Biochemist: The target is the control of competence regulator ComK, YlbF/YmcA, from Eggerthia catenaformis, possibly one domain of it. Its sequence is: MNMDYDLLEQLIESIKQEQCYQDFMKAKRDIDSKQNILLLISRIKEKEQQYQEMMKYKNYISLDDLKEEIRNLKISLYSYNEVIVYNSCLKILNNRLDEISNILFNGVSDELVTSRIGKIYESYFRKV
The starting binder is a nanobody, numbered sequentially along the chain: QVQLQESGGGLVQAGGSLRLSCTASGRTFSTYSVGWFRQAPGKEREFVATVARIGGYTDYADSVKGRFTISRDNAKNTVYLQMNSLKPEDTAVYYCAASQLGFAMVEGEFQYWGQGTQVTVSS
Every pose and verdict here is a structure prediction model's opinion of the interface, not a laboratory measurement.

Biochemist: The first round combines p.Thr28Arg in CDR1 with p.Phe103Asp and p.Tyr112Arg in CDR3. Thr28 has no steady contact. Phe103 packs against target Tyr51 and Gln52, and its backbone hydrogen-bonds to target Lys74. Tyr112 only grazes target Asn95. How do these substitutions alter recognition of the target?

Structural biologist: Recognition is predicted to worsen, so the starting design stays the template. Asp103 keeps the backbone bond but loses the packing and sits near target Glu48, while Arg112 gains a salt bridge with target Asp98. The pose also shifts. Like charges at Asp103 and Glu48 may contribute, but the three changes can't be separated.

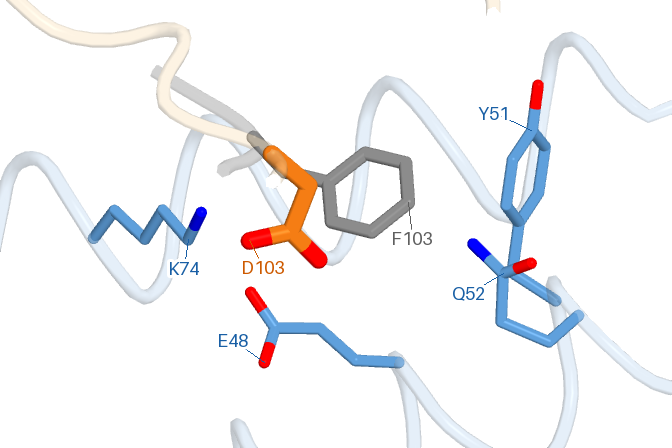
Close-up of p.Phe103Asp, with the old side chain gray, the new one orange and target residues Glu48, Tyr51, Gln52 and Lys74 blue. Only one of the repeated predictions is pictured each time, with dashes for its possible hydrogen bonds; the description keeps to bonds found in a majority of the models.

Biochemist: Next, p.Tyr57Gly in CDR2 joins p.Leu101Phe in CDR3. Tyr57 packs on target Tyr51 and Met55; Leu101 makes slight contact with target Tyr78. Is the result a stronger or weaker binder?

Structural biologist: Stronger, by prediction, and it becomes the template. Yet Gly57 now only brushes Tyr51 and Met55, and Phe101 makes light contact with Tyr78 and Asn87. Elsewhere, binder Phe103 trades Gln52 for Lys67, and Phe47 loses Arg71. These contacts don't explain the gain, and neither substitution can claim it alone.

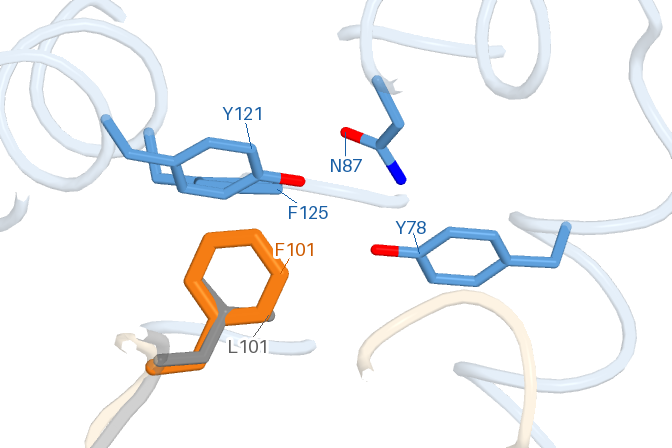
Close-up of p.Leu101Phe with target residues Tyr78, Asn87, Tyr121 and Phe125.

Biochemist: Now a single CDR3 change, p.Met105Tyr. Met105 packs on target Lys67, Ile70 and Arg71. Does binding rise?

Structural biologist: No, it is predicted to fall sharply, and the template stands. The model no longer settles on a reliable pose, so there are no new contacts to read. One inference is that the bulkier, more polar tyrosine suits this site less well than methionine.

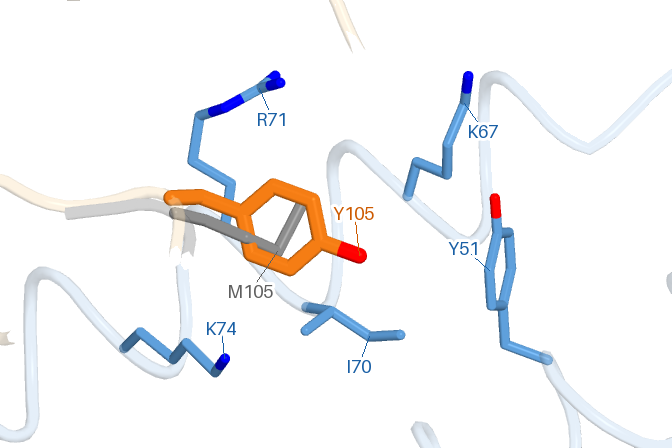
Close-up of p.Met105Tyr with target residues Tyr51, Lys67, Ile70, Arg71 and Lys74.

Biochemist: Two more CDR3 substitutions: p.Phe103Pro and p.Val106Lys. Phe103 packs on target Tyr51 and Lys67, with its backbone bonded to Lys74. Val106 packs on target Lys74 and Tyr78. Is this variant a stronger binder?

Structural biologist: No, it is predicted to be much weaker, and the template is unchanged. Again the pose can't be trusted in detail. Lys106 would bring a positive charge towards target Lys74, a plausible source of repulsion, though p.Phe103Pro may share the blame.

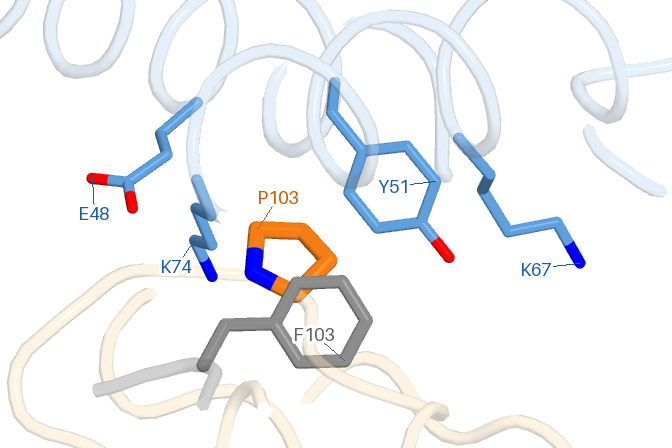
Close-up of p.Phe103Pro with target residues Glu48, Tyr51, Lys67 and Lys74.

Biochemist: True or false: p.Met105Glu with p.Gly108Val, both in CDR3, would outperform the template? Met105 covers target Lys67, Ile70 and Arg71, while the Gly108 backbone hydrogen-bonds to target Asn87.

Structural biologist: False; the pair is predicted to underperform badly, and the template stays. Glu105 keeps only a faint contact with Lys67, while Val108 packs on Tyr78. The pose moves, and binder Asp59 loses its salt bridge with target Arg71. Replacing a greasy side chain with a charged one probably costs packing at Ile70, but the pair can't be untangled.

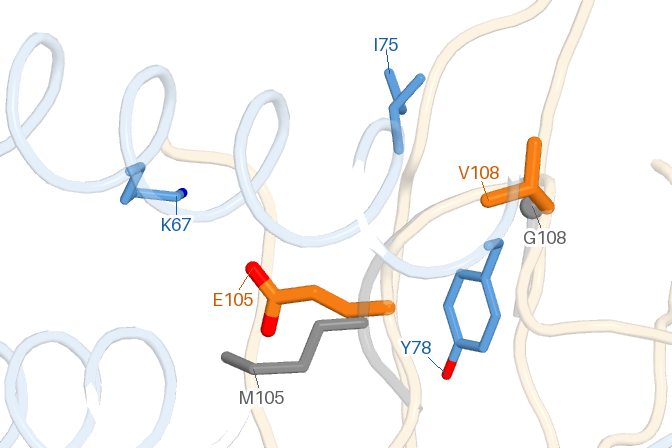
Close-up of p.Met105Glu and p.Gly108Val, the old binder laid onto the new pose, with target residues Lys67, Ile75 and Tyr78.

Biochemist: This round has p.Thr31Asn in CDR1, p.Ile54Asn in CDR2 and p.Glu109Asp in CDR3. Thr31 and Ile54 have no steady contacts. Glu109 packs on target Lys74 and Tyr78 and forms a salt bridge with Lys74, despite lying near target Glu48. How does recognition change?

Structural biologist: It is predicted to worsen, so the template holds. Asp109 preserves the salt bridge and packing and adds a hydrogen bond to Tyr78; the two asparagines touch nothing steadily. The pose shifts, however, and binder Gln100 loses its hydrogen bond to target Asn94. That loss may matter, but no single substitution can be blamed.

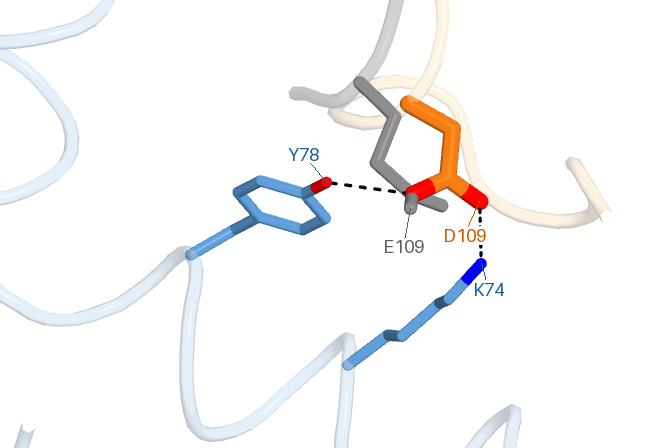
Close-up of p.Glu109Asp with target residues Lys74 and Tyr78.

Biochemist: Take p.Phe101Leu and p.Ala104Asp in CDR3. Phe101 lightly touches target Tyr78 and Asn87, and Ala104 grazes target Lys74. Stronger or weaker?

Structural biologist: Much weaker, according to the prediction, and the template remains. No dependable pose emerges, so the contacts can't supply a reason. Asp104 would sit near a lysine, which sounds favorable, but proximity to an opposite charge evidently doesn't guarantee a good interface.

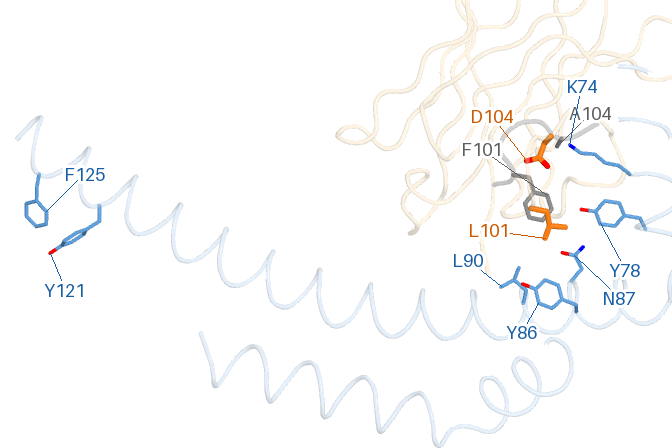
Close-up of p.Phe101Leu and p.Ala104Asp with target residues Lys74, Tyr78, Tyr86, Asn87, Leu90, Tyr121 and Phe125.

Biochemist: p.Phe101Leu returns, now with p.Gly108Lys and p.Glu109Asp. The old Phe101 has its light contacts with Tyr78 and Asn87, Gly108 its backbone bond to Asn87, and Glu109 its salt bridge with Lys74. Does binding rise?

Structural biologist: No, it is predicted to stay flat, and the template is kept. Leu101 lightly touches Lys74 and Tyr78, Lys108 packs on Tyr78, and Asp109 again keeps the salt bridge while bonding to Tyr78. Since aspartate preserves the charge, position 109 may tolerate either acid. The tie also suggests that p.Phe101Leu alone didn't sink the previous round.

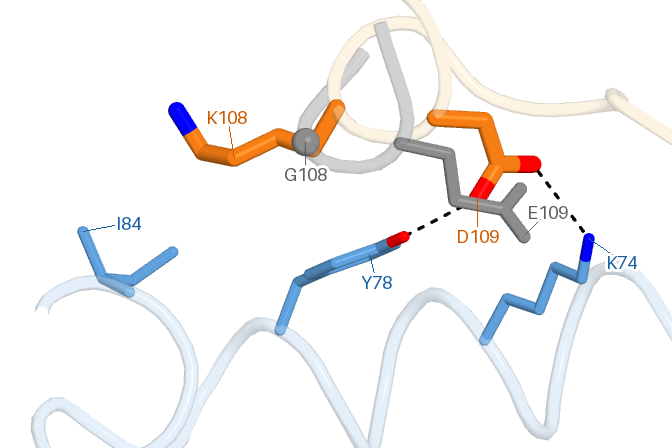
Close-up of p.Glu109Asp and p.Gly108Lys with target residues Lys74, Tyr78 and Ile84.

Biochemist: p.Gln100Leu stands alone this time. Gln100, in CDR3, hydrogen-bonds to target Asn94. Is the variant a stronger binder?

Structural biologist: Yes, it is predicted to be stronger, and it becomes the template. Leu100 packs on target Leu90 and Asn94. The pose shifts: binder Phe101 now packs on Leu90 and Tyr112 bonds to Asn94, although Asp59 loses its salt bridge with Arg71. Leucine's hydrophobic match with Leu90 likely outweighs the lost polar contact.

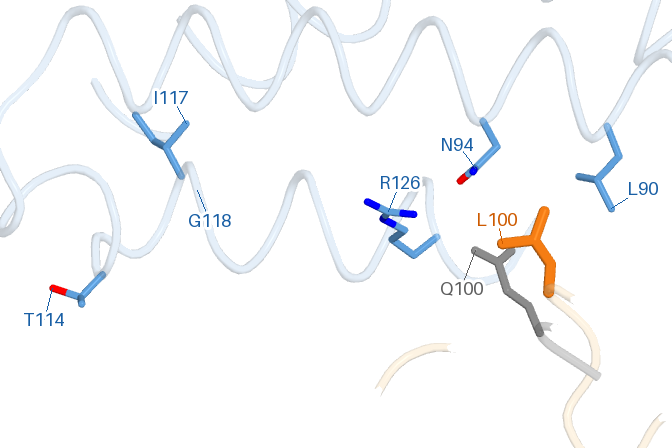
Close-up of p.Gln100Leu with target residues Leu90, Asn94, Thr114, Ile117, Gly118 and Arg126.

Biochemist: True or false: p.Leu100Glu would outperform that template? Leu100 packs on target Leu90 and Asn94.

Structural biologist: False; it is predicted to do far worse, and the leucine stays. Glu100 still packs on Leu90 and even hydrogen-bonds to Asn94, while Asp59 regains its salt bridge with Arg71. Tyr112, though, loses its bond to Asn94. A likely penalty is placing a charge against hydrophobic Leu90.

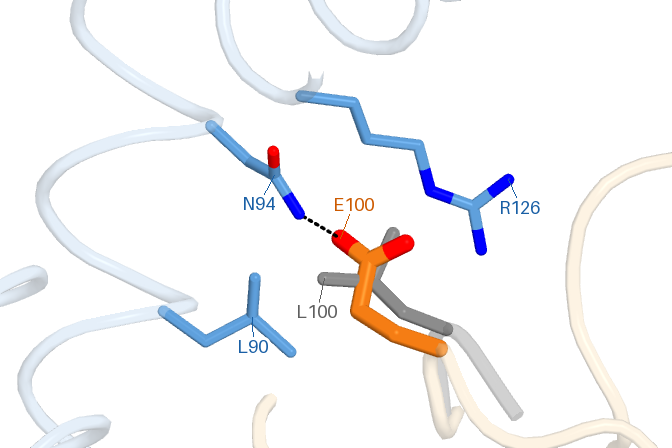
Close-up of p.Leu100Glu with target residues Leu90, Asn94 and Arg126.

Biochemist: Three CDR3 substitutions come together: p.Phe103Leu, p.Ala104Pro and p.Gly108Tyr. In the present pose Phe103 has just its backbone bond to target Lys74, Ala104 grazes Lys74, and the Gly108 backbone bonds to Asn87. How is recognition altered?

Structural biologist: It is predicted to improve, and the triple variant becomes the template. Leu103 packs on target Glu48, Tyr51 and Gln52 and keeps its backbone bond. Pro104 still only grazes Lys74. Tyr108 retains the bond to Asn87 and packs on Tyr78, perhaps helped by pairing two aromatic rings. The credit belongs to the set.

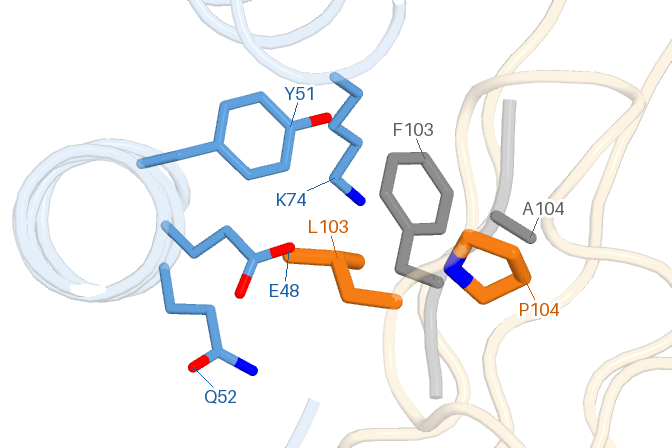
Close-up of p.Phe103Leu and p.Ala104Pro with target residues Glu48, Tyr51, Gln52 and Lys74.

Biochemist: Now p.Thr31Tyr in CDR1 with p.Tyr112Leu in CDR3. The Thr31 backbone bonds to target Arg126. Tyr112 packs on target Lys91 and hydrogen-bonds to Asn94 and Asn95. Stronger or weaker?

Structural biologist: Far weaker, the model predicts, so the template stays. Tyr31 packs on target Gly118, but Leu112 merely grazes Asn95, and the Gln111 backbone loses its bond to Lys91. Leucine's side chain can't hydrogen-bond to the asparagines, a likely part of the loss, with p.Thr31Tyr a possible contributor.

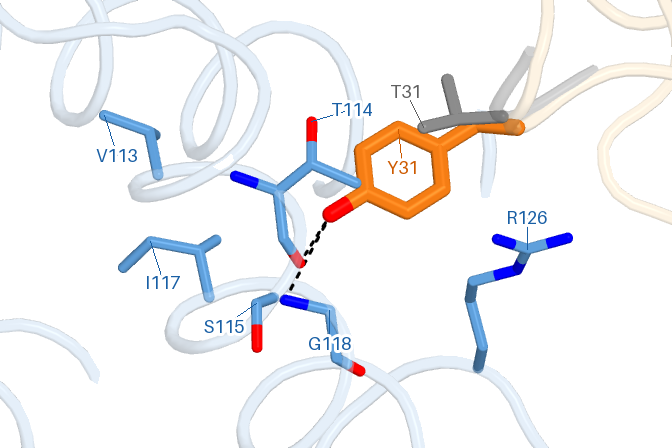
Close-up of p.Thr31Tyr with target residues Val113, Thr114, Ser115, Ile117, Gly118 and Arg126.

Biochemist: Consider p.Arg53Lys in CDR2 with p.Phe101Tyr and p.Tyr112Trp in CDR3. Arg53 lies near target Arg126, a like charge. Phe101 packs on target Asn87 and Leu90, and Tyr112 holds Lys91, Asn94 and Asn95. Does binding rise?

Structural biologist: No, it is predicted to fall, and the template is retained. Lys53 has no steady contact. Tyr101 bonds to Asn87 and packs on Leu90; Trp112 packs on Lys91 and Asn94 but bonds only to Asn95. The missing Asn94 bond may hurt, though the contacts don't settle which substitution is responsible.

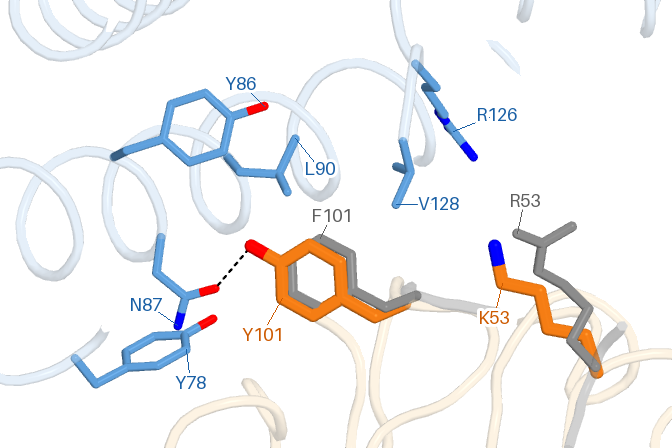
Close-up of p.Phe101Tyr and p.Arg53Lys with target residues Tyr78, Tyr86, Asn87, Leu90, Arg126 and Val128.

Biochemist: p.Gly26Val and p.Arg27Tyr in CDR1 join p.Ile54Asp in CDR2. Gly26 touches nothing steadily. Arg27 forms a salt bridge with target Asp98 and bonds to Asn94; Ile54 grazes target Gln52. Is this variant a stronger binder?

Structural biologist: Yes, it is predicted to be stronger, and it becomes the template. Tyr27 gives up the salt bridge, but packs on target Ser101, Asn102 and Phe105, with its backbone bonded to Asp98. Val26 grazes Asp98, and Asp54 has no steady contact. Aromatic packing on Phe105 may repay the lost charge pair, but the gain belongs to all three together.

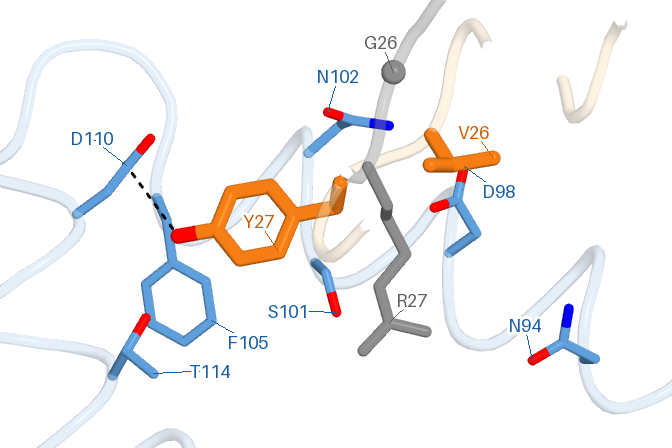
Close-up of p.Arg27Tyr and p.Gly26Val with target residues Asn94, Asp98, Ser101, Asn102, Phe105, Asp110 and Thr114.

Biochemist: True or false: p.Tyr32Ser in CDR1 plus p.Gln111Trp in CDR3 would outperform the template? Tyr32 hydrogen-bonds to target Asn94. Gln111 bonds to Asn87 and packs on Asn87 and Lys91, with a backbone bond to Lys91.

Structural biologist: False; the pair is predicted to underperform, so the template stays. Ser32 has no steady contact. Trp111 keeps both bonds and packs on Leu90, Lys91 and Asn94, but the pose shifts and Tyr27 loses its backbone bond to Asp98. The shorter serine probably can't replace Tyr32's reach, though Trp111 may also disturb the fit.

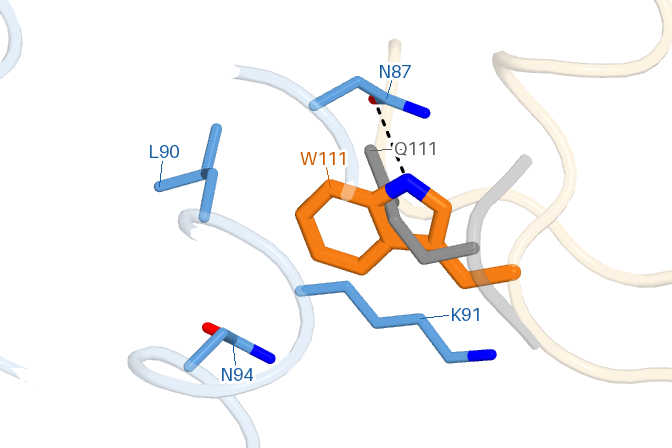
Close-up of p.Gln111Trp with target residues Asn87, Leu90, Lys91 and Asn94.

Biochemist: Next come p.Tyr27Asp and p.Tyr32Arg in CDR1, with p.Pro104Glu in CDR3. Tyr27 covers target Ser101, Asn102 and Phe105, Tyr32 bonds to Asn94, and Pro104 grazes Lys74. What happens to recognition?

Structural biologist: It is predicted to worsen greatly, and the template holds. There is no reliable pose to interpret. Asp27 would forfeit the aromatic packing and put a negative charge near target Asp98, a reasonable suspicion rather than an isolated cause.

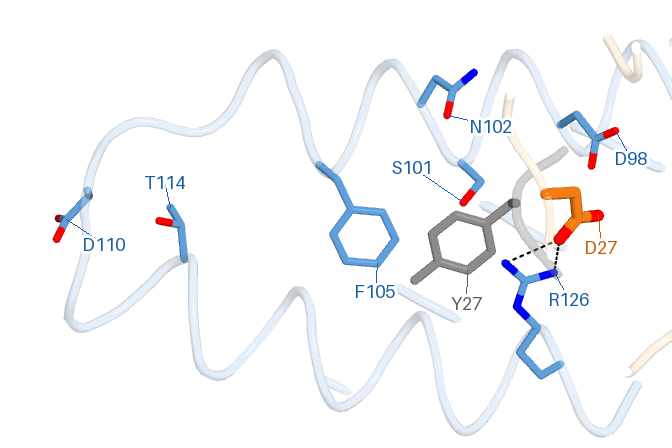
Close-up of p.Tyr27Asp with target residues Asp98, Ser101, Asn102, Phe105, Asp110, Thr114 and Arg126.

Biochemist: p.Met105Phe and p.Val106Ala both alter CDR3. Met105 packs on target Tyr51, Ile70 and Arg71, with a backbone bond to Arg71; Val106 packs on Arg71 and Lys74. Stronger or weaker?

Structural biologist: Much weaker, by prediction, and the template is unchanged. The binder's new Phe105 still packs on Ile70 and Arg71 but loses Tyr51 and the backbone bond. Ala106 only grazes Arg71, as expected if its smaller side chain fills less space. The two effects remain entangled.

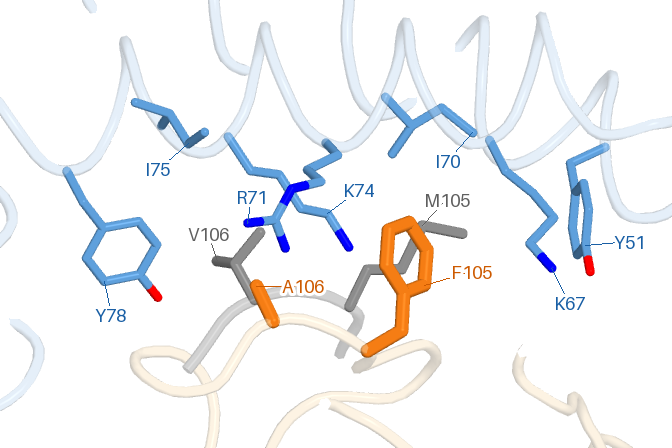
Close-up of p.Met105Phe and p.Val106Ala with target residues Tyr51, Lys67, Ile70, Arg71, Lys74, Ile75 and Tyr78.

Biochemist: p.Thr58Val is a lone CDR2 substitution. Thr58 grazes target Met55. Does binding rise?

Structural biologist: No, it is predicted to stay flat, and the template remains. Val58 has no steady contact. Losing so slight a touch would plausibly matter little.

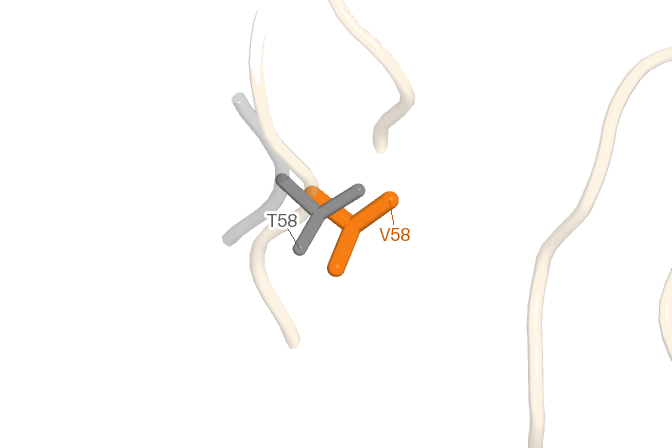
Close-up of p.Thr58Val, where no target residue lies close enough to be drawn.

Biochemist: Which design leads overall, then?

Structural biologist: The template set by the p.Gly26Val, p.Arg27Tyr and p.Ile54Asp round, which also carries the earlier gains. It is predicted to be far better than the starting design, with a confident interface.
Leading design: QVQLQESGGGLVQAGGSLRLSCTASVYTFSTYSVGWFRQAPGKEREFVATVARDGGGTDYADSVKGRFTISRDNAKNTVYLQMNSLKPEDTAVYYCAASLFGLPMVEYEFQYWGQGTQVTVSS

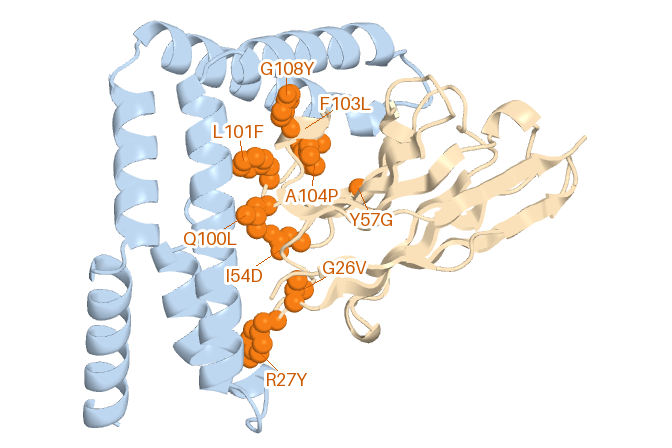
The whole final complex, with the target pale blue, the binder pale orange and the side chains that differ from the start shown as orange spheres.

Biochemist: So what does this target want from a binder?

Structural biologist: The predictions favor a mostly hydrophobic CDR3 with a few well-placed polar groups. Position 100 gives the clearest lesson: leucine against target Leu90 beats glutamine, and glutamate is far worse. Position 105 favors methionine over Tyr51, Ile70 and Arg71; tyrosine fails alone, while glutamate and phenylalanine fail in company. Val106 fills space beside Arg71 and Lys74, and both lysine and alanine appear in losing pairs.

Biochemist: And the polar contacts?

Structural biologist: An acid at 109 pairs with target Lys74. Tyr112 reaches Asn94 and Asn95, and all its replacements sit in losing combinations. In CDR1, Tyr32 bonds to Asn94, while Tyr27 offers aromatic packing near Phe105. Leu103, Pro104 and Tyr108 are favored as a set, not individually proven.

Biochemist: What should a designer avoid?

Structural biologist: Above all, a charge at 100. Acids at 103, 104 and 105 also look risky, as does lysine at 106, though those warnings come from combined substitutions. Position 58 seems tolerant, so effort is better spent on the CDR3 core and its CDR1 neighbors. An added contact isn't enough by itself: several variants gain one and are still predicted to bind less well.